# A minibinder against a RelE/StbE family toxin

The target was a type II toxin-antitoxin system mRNA interferase toxin of the RelE/StbE family, from unclassified Elusimicrobiota, possibly a single domain of it.

Target sequence: MRRIEKTSVFTKDLEHLSENIQKEAWEVVSILRDNIFDKQLEIKKLEGYKKIWRVTIKKDYRLIYTFDKECIYLLRIKHRKDIYRTQIS

Starting minibinder sequence: MVEFKDGKQKVTISRDEFGDYEIVLKDKGKLILIDMLNDPEMLKRYEETLKVLREEGFSEKIINEFIEWYKSLQ

A model of the two together, with the target as the first chain:
Amino acid sequence: MRRIEKTSVFTKDLEHLSENIQKEAWEVVSILRDNIFDKQLEIKKLEGYKKIWRVTIKKDYRLIYTFDKECIYLLRIKHRKDIYRTQIS
Amino acid sequence: MVEFKDGKQKVTISRDEFGDYEIVLKDKGKLILIDMLNDPEMLKRYEETLKVLREEGFSEKIINEFIEWYKSLQ
């Protein structure tokens, strides 16, 4: 199973969300640890950049991440209406 | 999916599951994601995106291609 690493920016993003959304985000991350390409998750590769991925949290939230063989790196999480200008790296 | 490139700068535009535009700006490893909502405020988001492109120092070639892309939607 891959390790989970998160940035201070991701932590701040997450803290601004409701506790319910935070719980759903961690459930999705747990699913990604079990199967990084889980077919039931709404996973998209962000176009134009290798290794940057997006997964949907409860329809309207988006978690941005990258991964290698050892780790999942959590980068950002925001409501789709709040993701207007989001620096990923 | 649309892509504009100039040297180490790239802009990629695609649609998401809601029909909104996802725009990825890349310059020398810096990545910015922009979600340009397809709703009554789309013009405002377009103008703000132009401002971001200029603030981040994207070339006039890329900026003009982005402008022409938006015009093609009208």

All structures and changes in binding described here came from prediction, and none was measured.

## The edge strand and the loop before it

Trial 1 made D35Y in the binder's fourth strand, and computed binding went up. Asp35 had formed a salt bridge with target Arg62 and leaned on Ile83. The tyrosine hydrogen-bonded to Arg62 instead, packed against target Arg62, Arg80 and Ile83, and paired its backbone with that of Ile83. A ring can lie along arginine side chains while its hydroxyl stays polar, which probably outweighed the lost charge pair. This design became the parent, the running best on which further mutations were made.

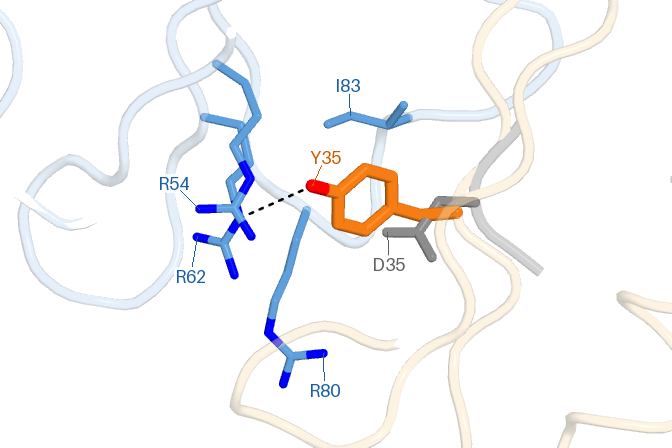
D35Y with target Arg54, Arg62, Arg80 and Ile83, showing the old side chain in gray, the new one in orange and target residues in blue. Dashes in these pictures mark polar contacts in a single prediction; the discussion ignores those that don't recur across predictions.

In trial 2, G29A scored far below the parent. Binder Gly29, in the loop leading into the fourth strand, had made a backbone hydrogen bond to target Ser89, which the alanine only grazed. Binder Leu33 also lost its backbone pairing with target Arg85. Glycine can adopt backbone angles that other residues resist, and this turn may have needed them.

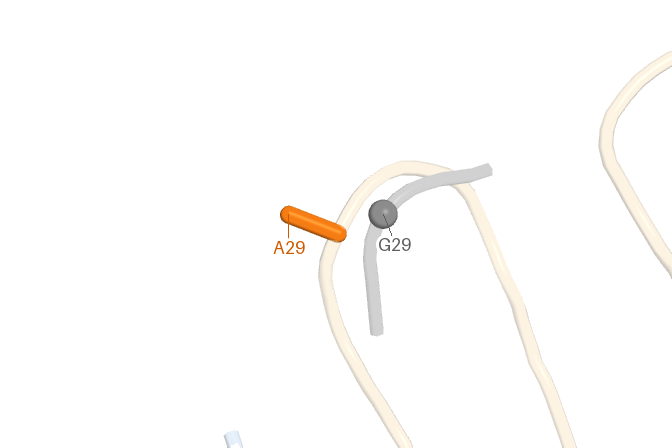
G29A, with no target residue near enough to be drawn.

## The sheet face and its neighboring loops

Trial 3 put E22L into the third strand, and predicted affinity was much lower. Binder Glu22 had rested on target Lys44 and formed salt bridges with Lys44 and Arg54. With leucine there, the complex could not be modelled reliably, suggesting that these basic residues needed an acidic partner.

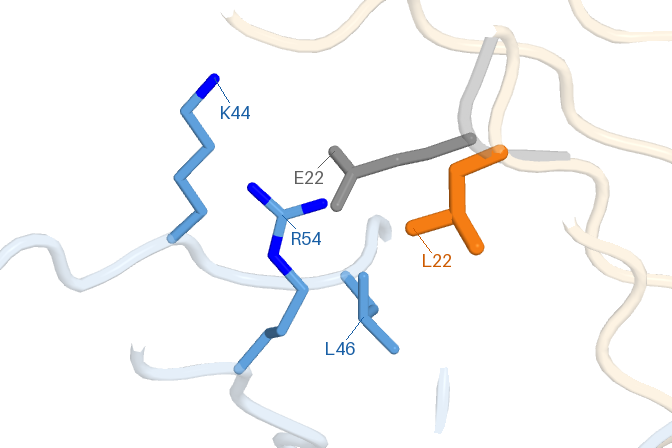
E22L beside target Lys44, Leu46 and Arg54.

Trial 4 combined E17R/E22D, a pair predicted to be strongly deleterious. Binder Glu17, in a loop, had sat near the like charge of target Glu42, but had also bridged to Arg54 and Arg62 and hydrogen-bonded to Thr56. Arginine traded these contacts for a salt bridge to Glu42. Binder Asp22 kept the bridges to target Lys44 and Arg54. Bringing a positive charge toward basic residues was a plausible cause, although the shorter acid at position 22 could have contributed.

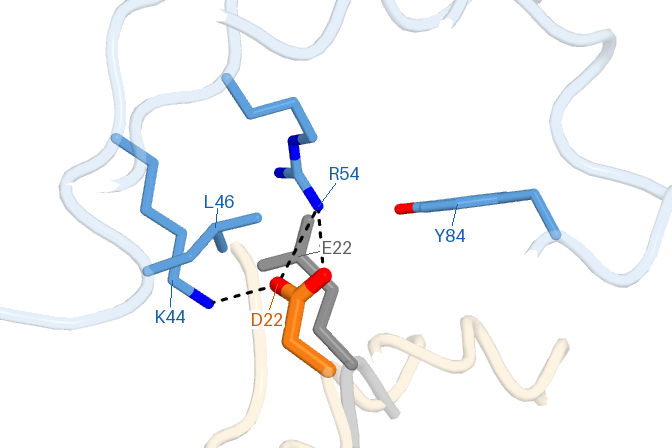
E22D with target Lys44, Leu46, Arg54 and Tyr84.

With K26Y, in trial 5, predicted affinity was higher. Lys26, on the binder's third strand, had been salt-bridged to target Glu47, whereas the tyrosine packed against Glu47, Lys50 and Ile88. Nearby, binder Gly29 gained backbone hydrogen bonds to target Gln87 and Ile88. An exposed salt bridge is often worth little in water, and the ring probably offered more by covering nonpolar surface. The mutation was carried forward alongside D35Y.

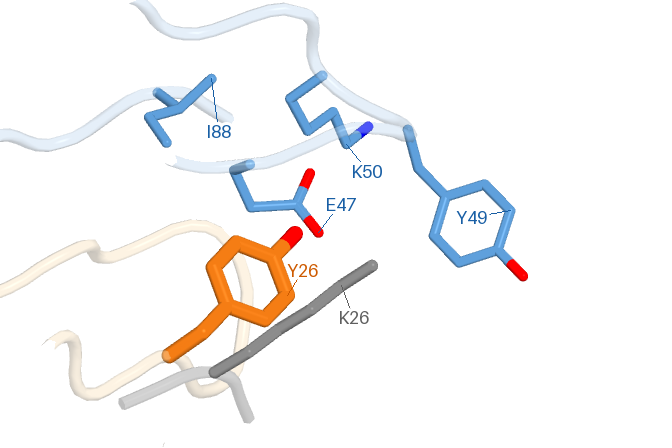
K26Y among target Glu47, Tyr49, Lys50 and Ile88.

Trial 6 tested G29A on this new parent, and computed binding fell sharply. The backbone of binder Gly29 had been bonded to target Gln87, Ile88 and Ser89. With alanine the binder shifted, position 29 bonded to target Tyr49 instead, and binder Tyr26 came off Ile88. Seeing the same penalty in both backgrounds strengthened the inference that the turn depended on glycine.

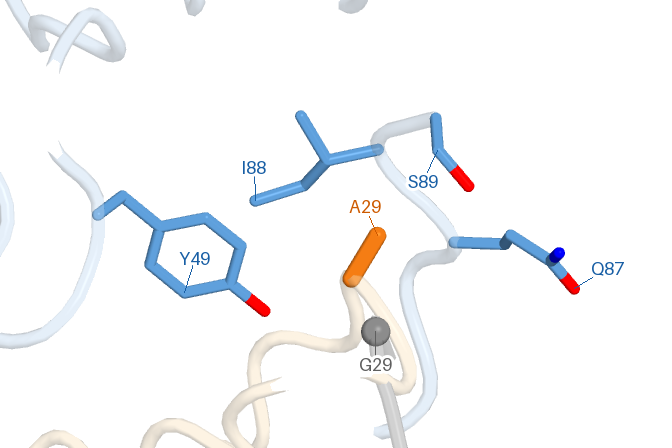
G29A with target Tyr49, Gln87, Ile88 and Ser89.

## Around the target's arginines

D20V, the mutation in trial 7, was predicted to be highly deleterious. Asp20, on the binder's third strand, had formed a salt bridge with target Arg80, and the valine variant gave no trustworthy binding mode. Valine generally suits a strand but cannot balance a charge, so the ion pair was probably what mattered.

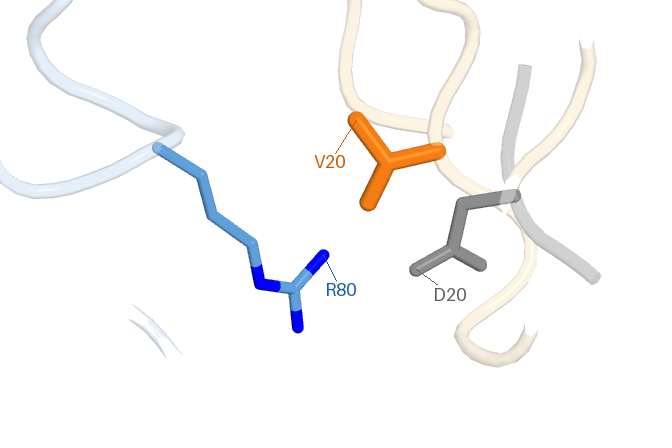
D20V next to target Arg80.

Trial 8 paired K30H/Y35D in the fourth strand and scored well below the parent. Binder Lys30 had only brushed target Thr86 and Gln87, and histidine settled against Gln87. Binder Asp35 recovered its salt bridge to target Arg62 and still touched Arg80, but lacked the tyrosine's packing on Arg62 and Tyr84. This agreed with trial 1 in favoring the ring, though the histidine's share of the loss could not be separated.

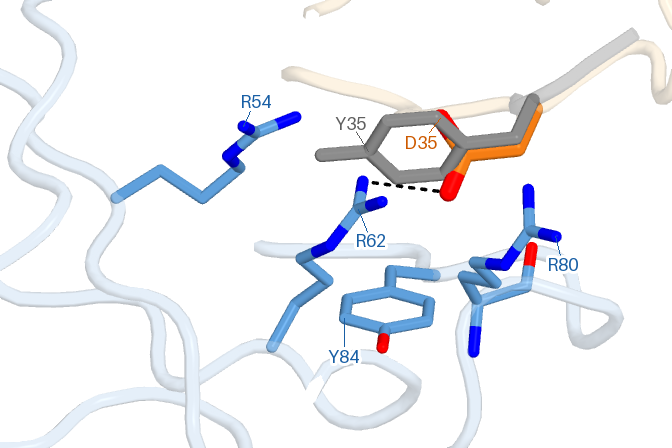
Y35D with target Arg54, Arg62, Arg80 and Tyr84.

Trial 9 introduced E56K in the binder's first helix, and computed binding dropped steeply. Glu56 had been salt-bridged to target Arg85, and after the charge reversal no dependable complex was predicted. Lysine would both remove that attraction and set one positive charge against another, a likely explanation for the size of the effect.

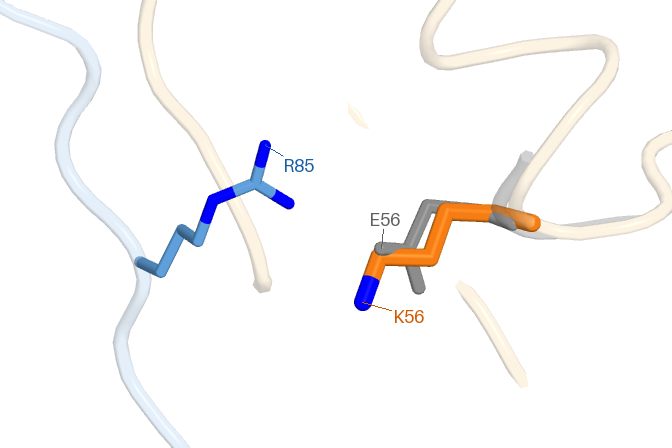
E56K, with the variant laid onto the parent's pose beside target Arg85.

## The hydrophobic patch and the charges beside it

In trial 10, L31I lowered predicted affinity. Leu31, on the binder's fourth strand, had packed against target Leu46, Glu47, Ile52 and Ile88 while its backbone paired with Thr86. Isoleucine kept all of this except the contact with Leu46, and binder Tyr26 lost touch with target Ile88. Branching closer to the backbone probably made it a poorer fit for the patch.

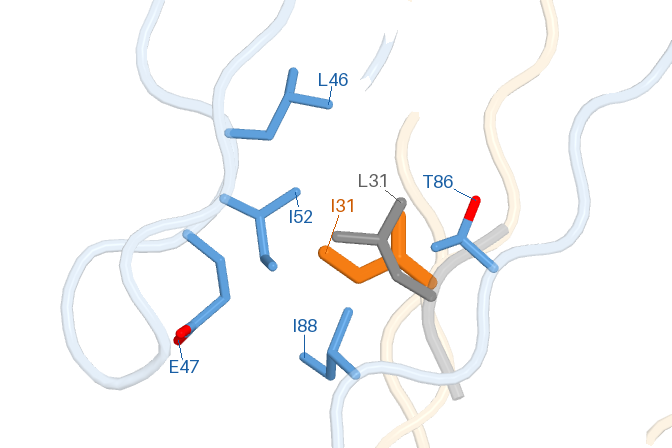
L31I with target Leu46, Glu47, Ile52, Thr86 and Ile88.

For L31R, in trial 11, the score was far below the parent's. The arginine still touched target Ile52 and Ile88, but left Leu46 and Glu47 for Tyr49 and Ser89, hydrogen-bonding to the serine. The binder shifted, with the backbone at position 31 pairing with target Ile88 in place of Thr86, and binder Tyr26 lost its packing on target Glu47 and Ile88. A charged group is costly to bury, which may have driven the rearrangement.

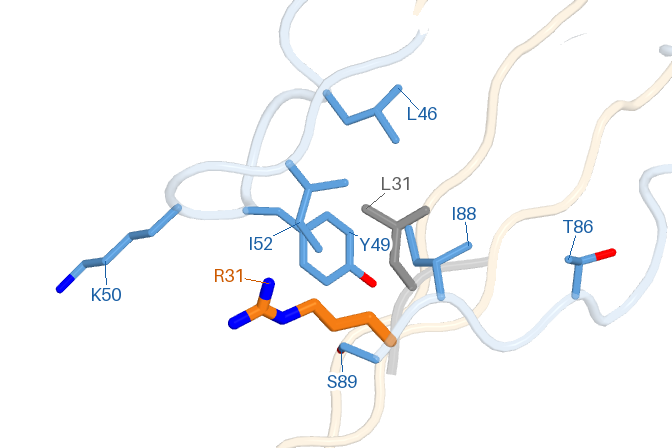
L31R with target Leu46, Tyr49, Lys50, Ile52, Thr86, Ile88 and Ser89.

Trial 12 made E22R, and predicted affinity was again much lower. The binder glutamate that had bridged target Lys44 and Arg54 became a residue expected to repel both, and no credible docking emerged. Since neutral leucine had done similar damage, losing the acid may have been enough even without repulsion.

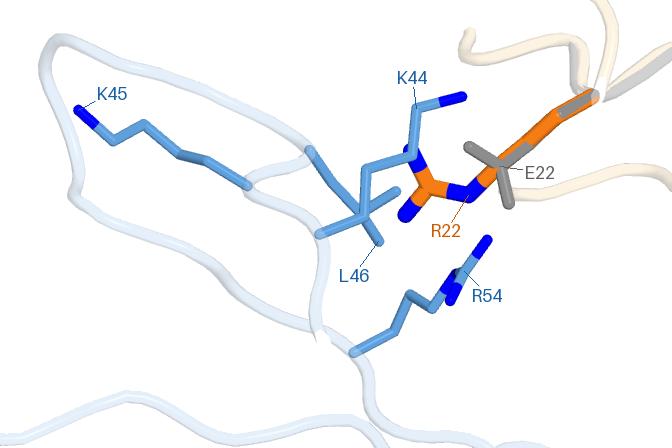
E22R, with the variant laid onto the parent's pose near target Lys44, Lys45, Leu46 and Arg54.

Trial 13 joined E22I/L37D, and computed binding went down a long way. Binder Ile22 still lay against target Lys44 but could form no salt bridges. In the loop after the fourth strand, binder Leu37 had packed on target Arg80, and aspartate exchanged this for a salt bridge to Lys81. Removal of Glu22 fitted the earlier losses at that position, but the effect of Asp37 alone remained unknown.

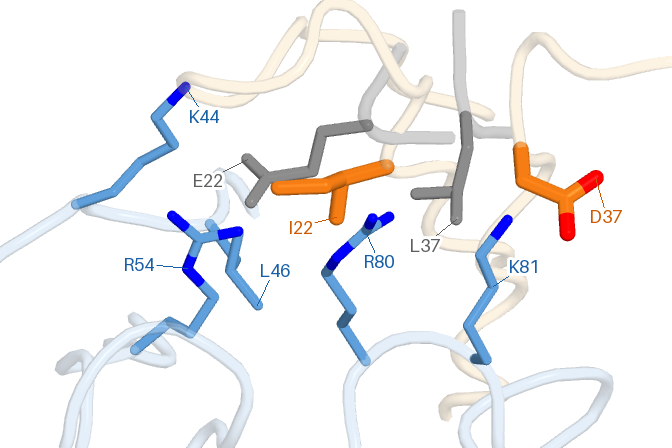
E22I/L37D with target Lys44, Leu46, Arg54, Arg80 and Lys81.

L31M, in trial 14, was predicted to be neutral, and the parent was retained. Methionine gave up leucine's contact with target Glu47 but kept Leu46, Ile52, Ile88 and the backbone pairing with Thr86. Both isoleucine and arginine had lost Leu46, so the position seemed to favor a nonpolar side chain able to reach that target residue.

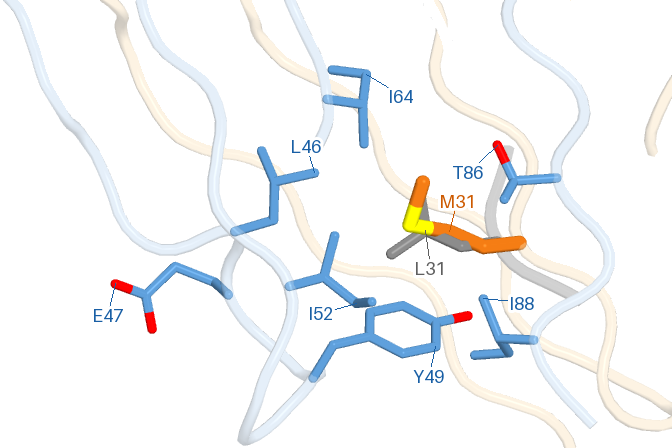
L31M with target Leu46, Glu47, Tyr49, Ile52, Ile64, Thr86 and Ile88.

Trial 15 shortened another fourth-strand side chain with L33A, which scored far below the parent. Binder Leu33 had packed against target Leu46 and Tyr84 and paired its backbone with Tyr84. The alanine variant could not be placed on the target with confidence. Alanine retains the same backbone groups, so the likely loss was the nonpolar bulk that supported the strand pairing.

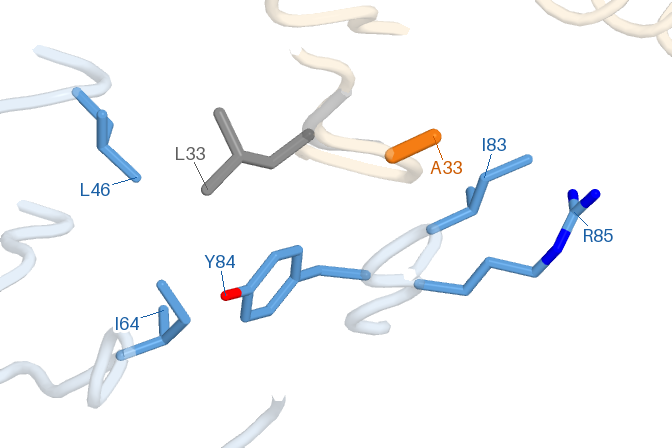
L33A, with the variant laid onto the parent's pose near target Leu46, Ile64, Ile83, Tyr84 and Arg85.

## The rim of the interface

Trial 16 combined F18S/D27S, and the pair was predicted to be beneficial. Phe18, in a binder loop, had packed on target Lys59, while the serine made only glancing contact with Arg62 and Arg80. Binder position 27, in the third strand, had no consistent target contact as either aspartate or serine. The contacts did not explain the gain, and neither mutation could be credited alone. Both passed into the parent.

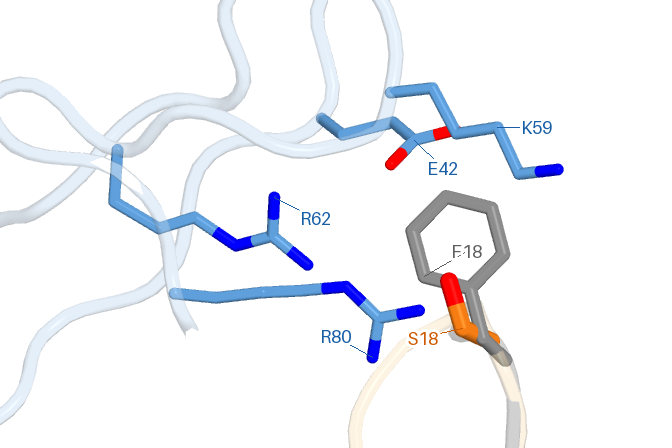
F18S with target Glu42, Lys59, Arg62 and Arg80.

In trial 17, L37P brought computed binding down markedly. Binder Leu37 had rested on target Arg80, whereas proline made no lasting contact. The binder shifted, with Leu31 and Leu33 now pairing with target Ile88 and Thr86, and Gly29 losing its bonds to target Gln87 and Ile88. Proline restricts the backbone, so altered loop geometry may have added to the cost of the lost packing.

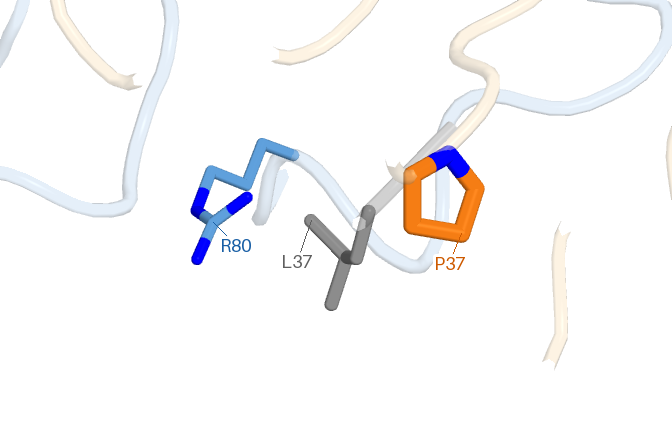
L37P near target Arg80.

## The complete interface

The best design was that of trial 16, carrying F18S/K26Y/D27S/D35Y. It scored far above the starting design, and its interface was predicted with confidence.

Final sequence: MVEFKDGKQKVTISRDESGDYEIVLYSKGKLILIYMLNDPEMLKRYEETLKVLREEGFSEKIINEFIEWYKSLQ

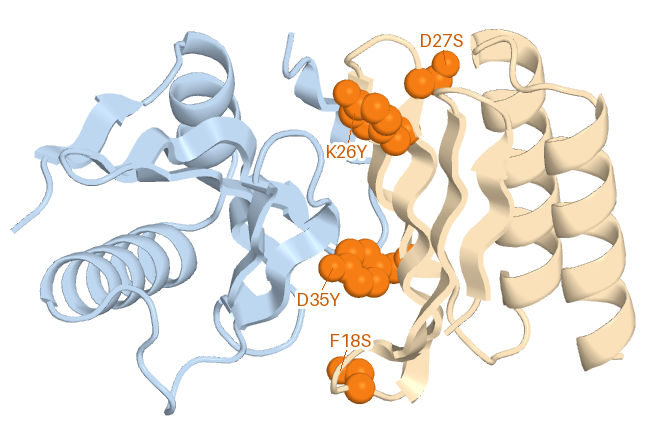
The whole final complex, with the target in pale blue, the binder in pale orange and side chains that differ from the start as orange spheres.

The predictions favored a binder that laid an edge strand along the target from Tyr84 to Ser89, with backbone hydrogen bonds from binder positions 29, 31 and 33. Position 29 preferred glycine to alanine. Position 31 suited leucine or methionine against the patch of target Leu46, Ile52 and Ile88, and position 33 preferred the bulk of leucine to alanine.

Around this core, the predictions favored acids facing the target's basic residues: binder Asp20 at Arg80, Glu22 at Lys44 and Arg54, and Glu56 at Arg85. Binder Glu17, bridging to target Arg54, also looked worth keeping, though it was never changed alone. Not every salt bridge was worth preserving, however. Tyrosine scored above the original charged residue at binder position 26, near target Tyr49 and Ile88, and at position 35, against target Arg62, Arg80 and Tyr84. Serines at binder positions 18 and 27 were favored only as a pair.

The changes to avoid, on these predictions, were neutralizing or reversing the key acids, putting isoleucine or arginine at binder position 31, shrinking Leu33, adding a side chain at Gly29, and replacing Leu37 with proline.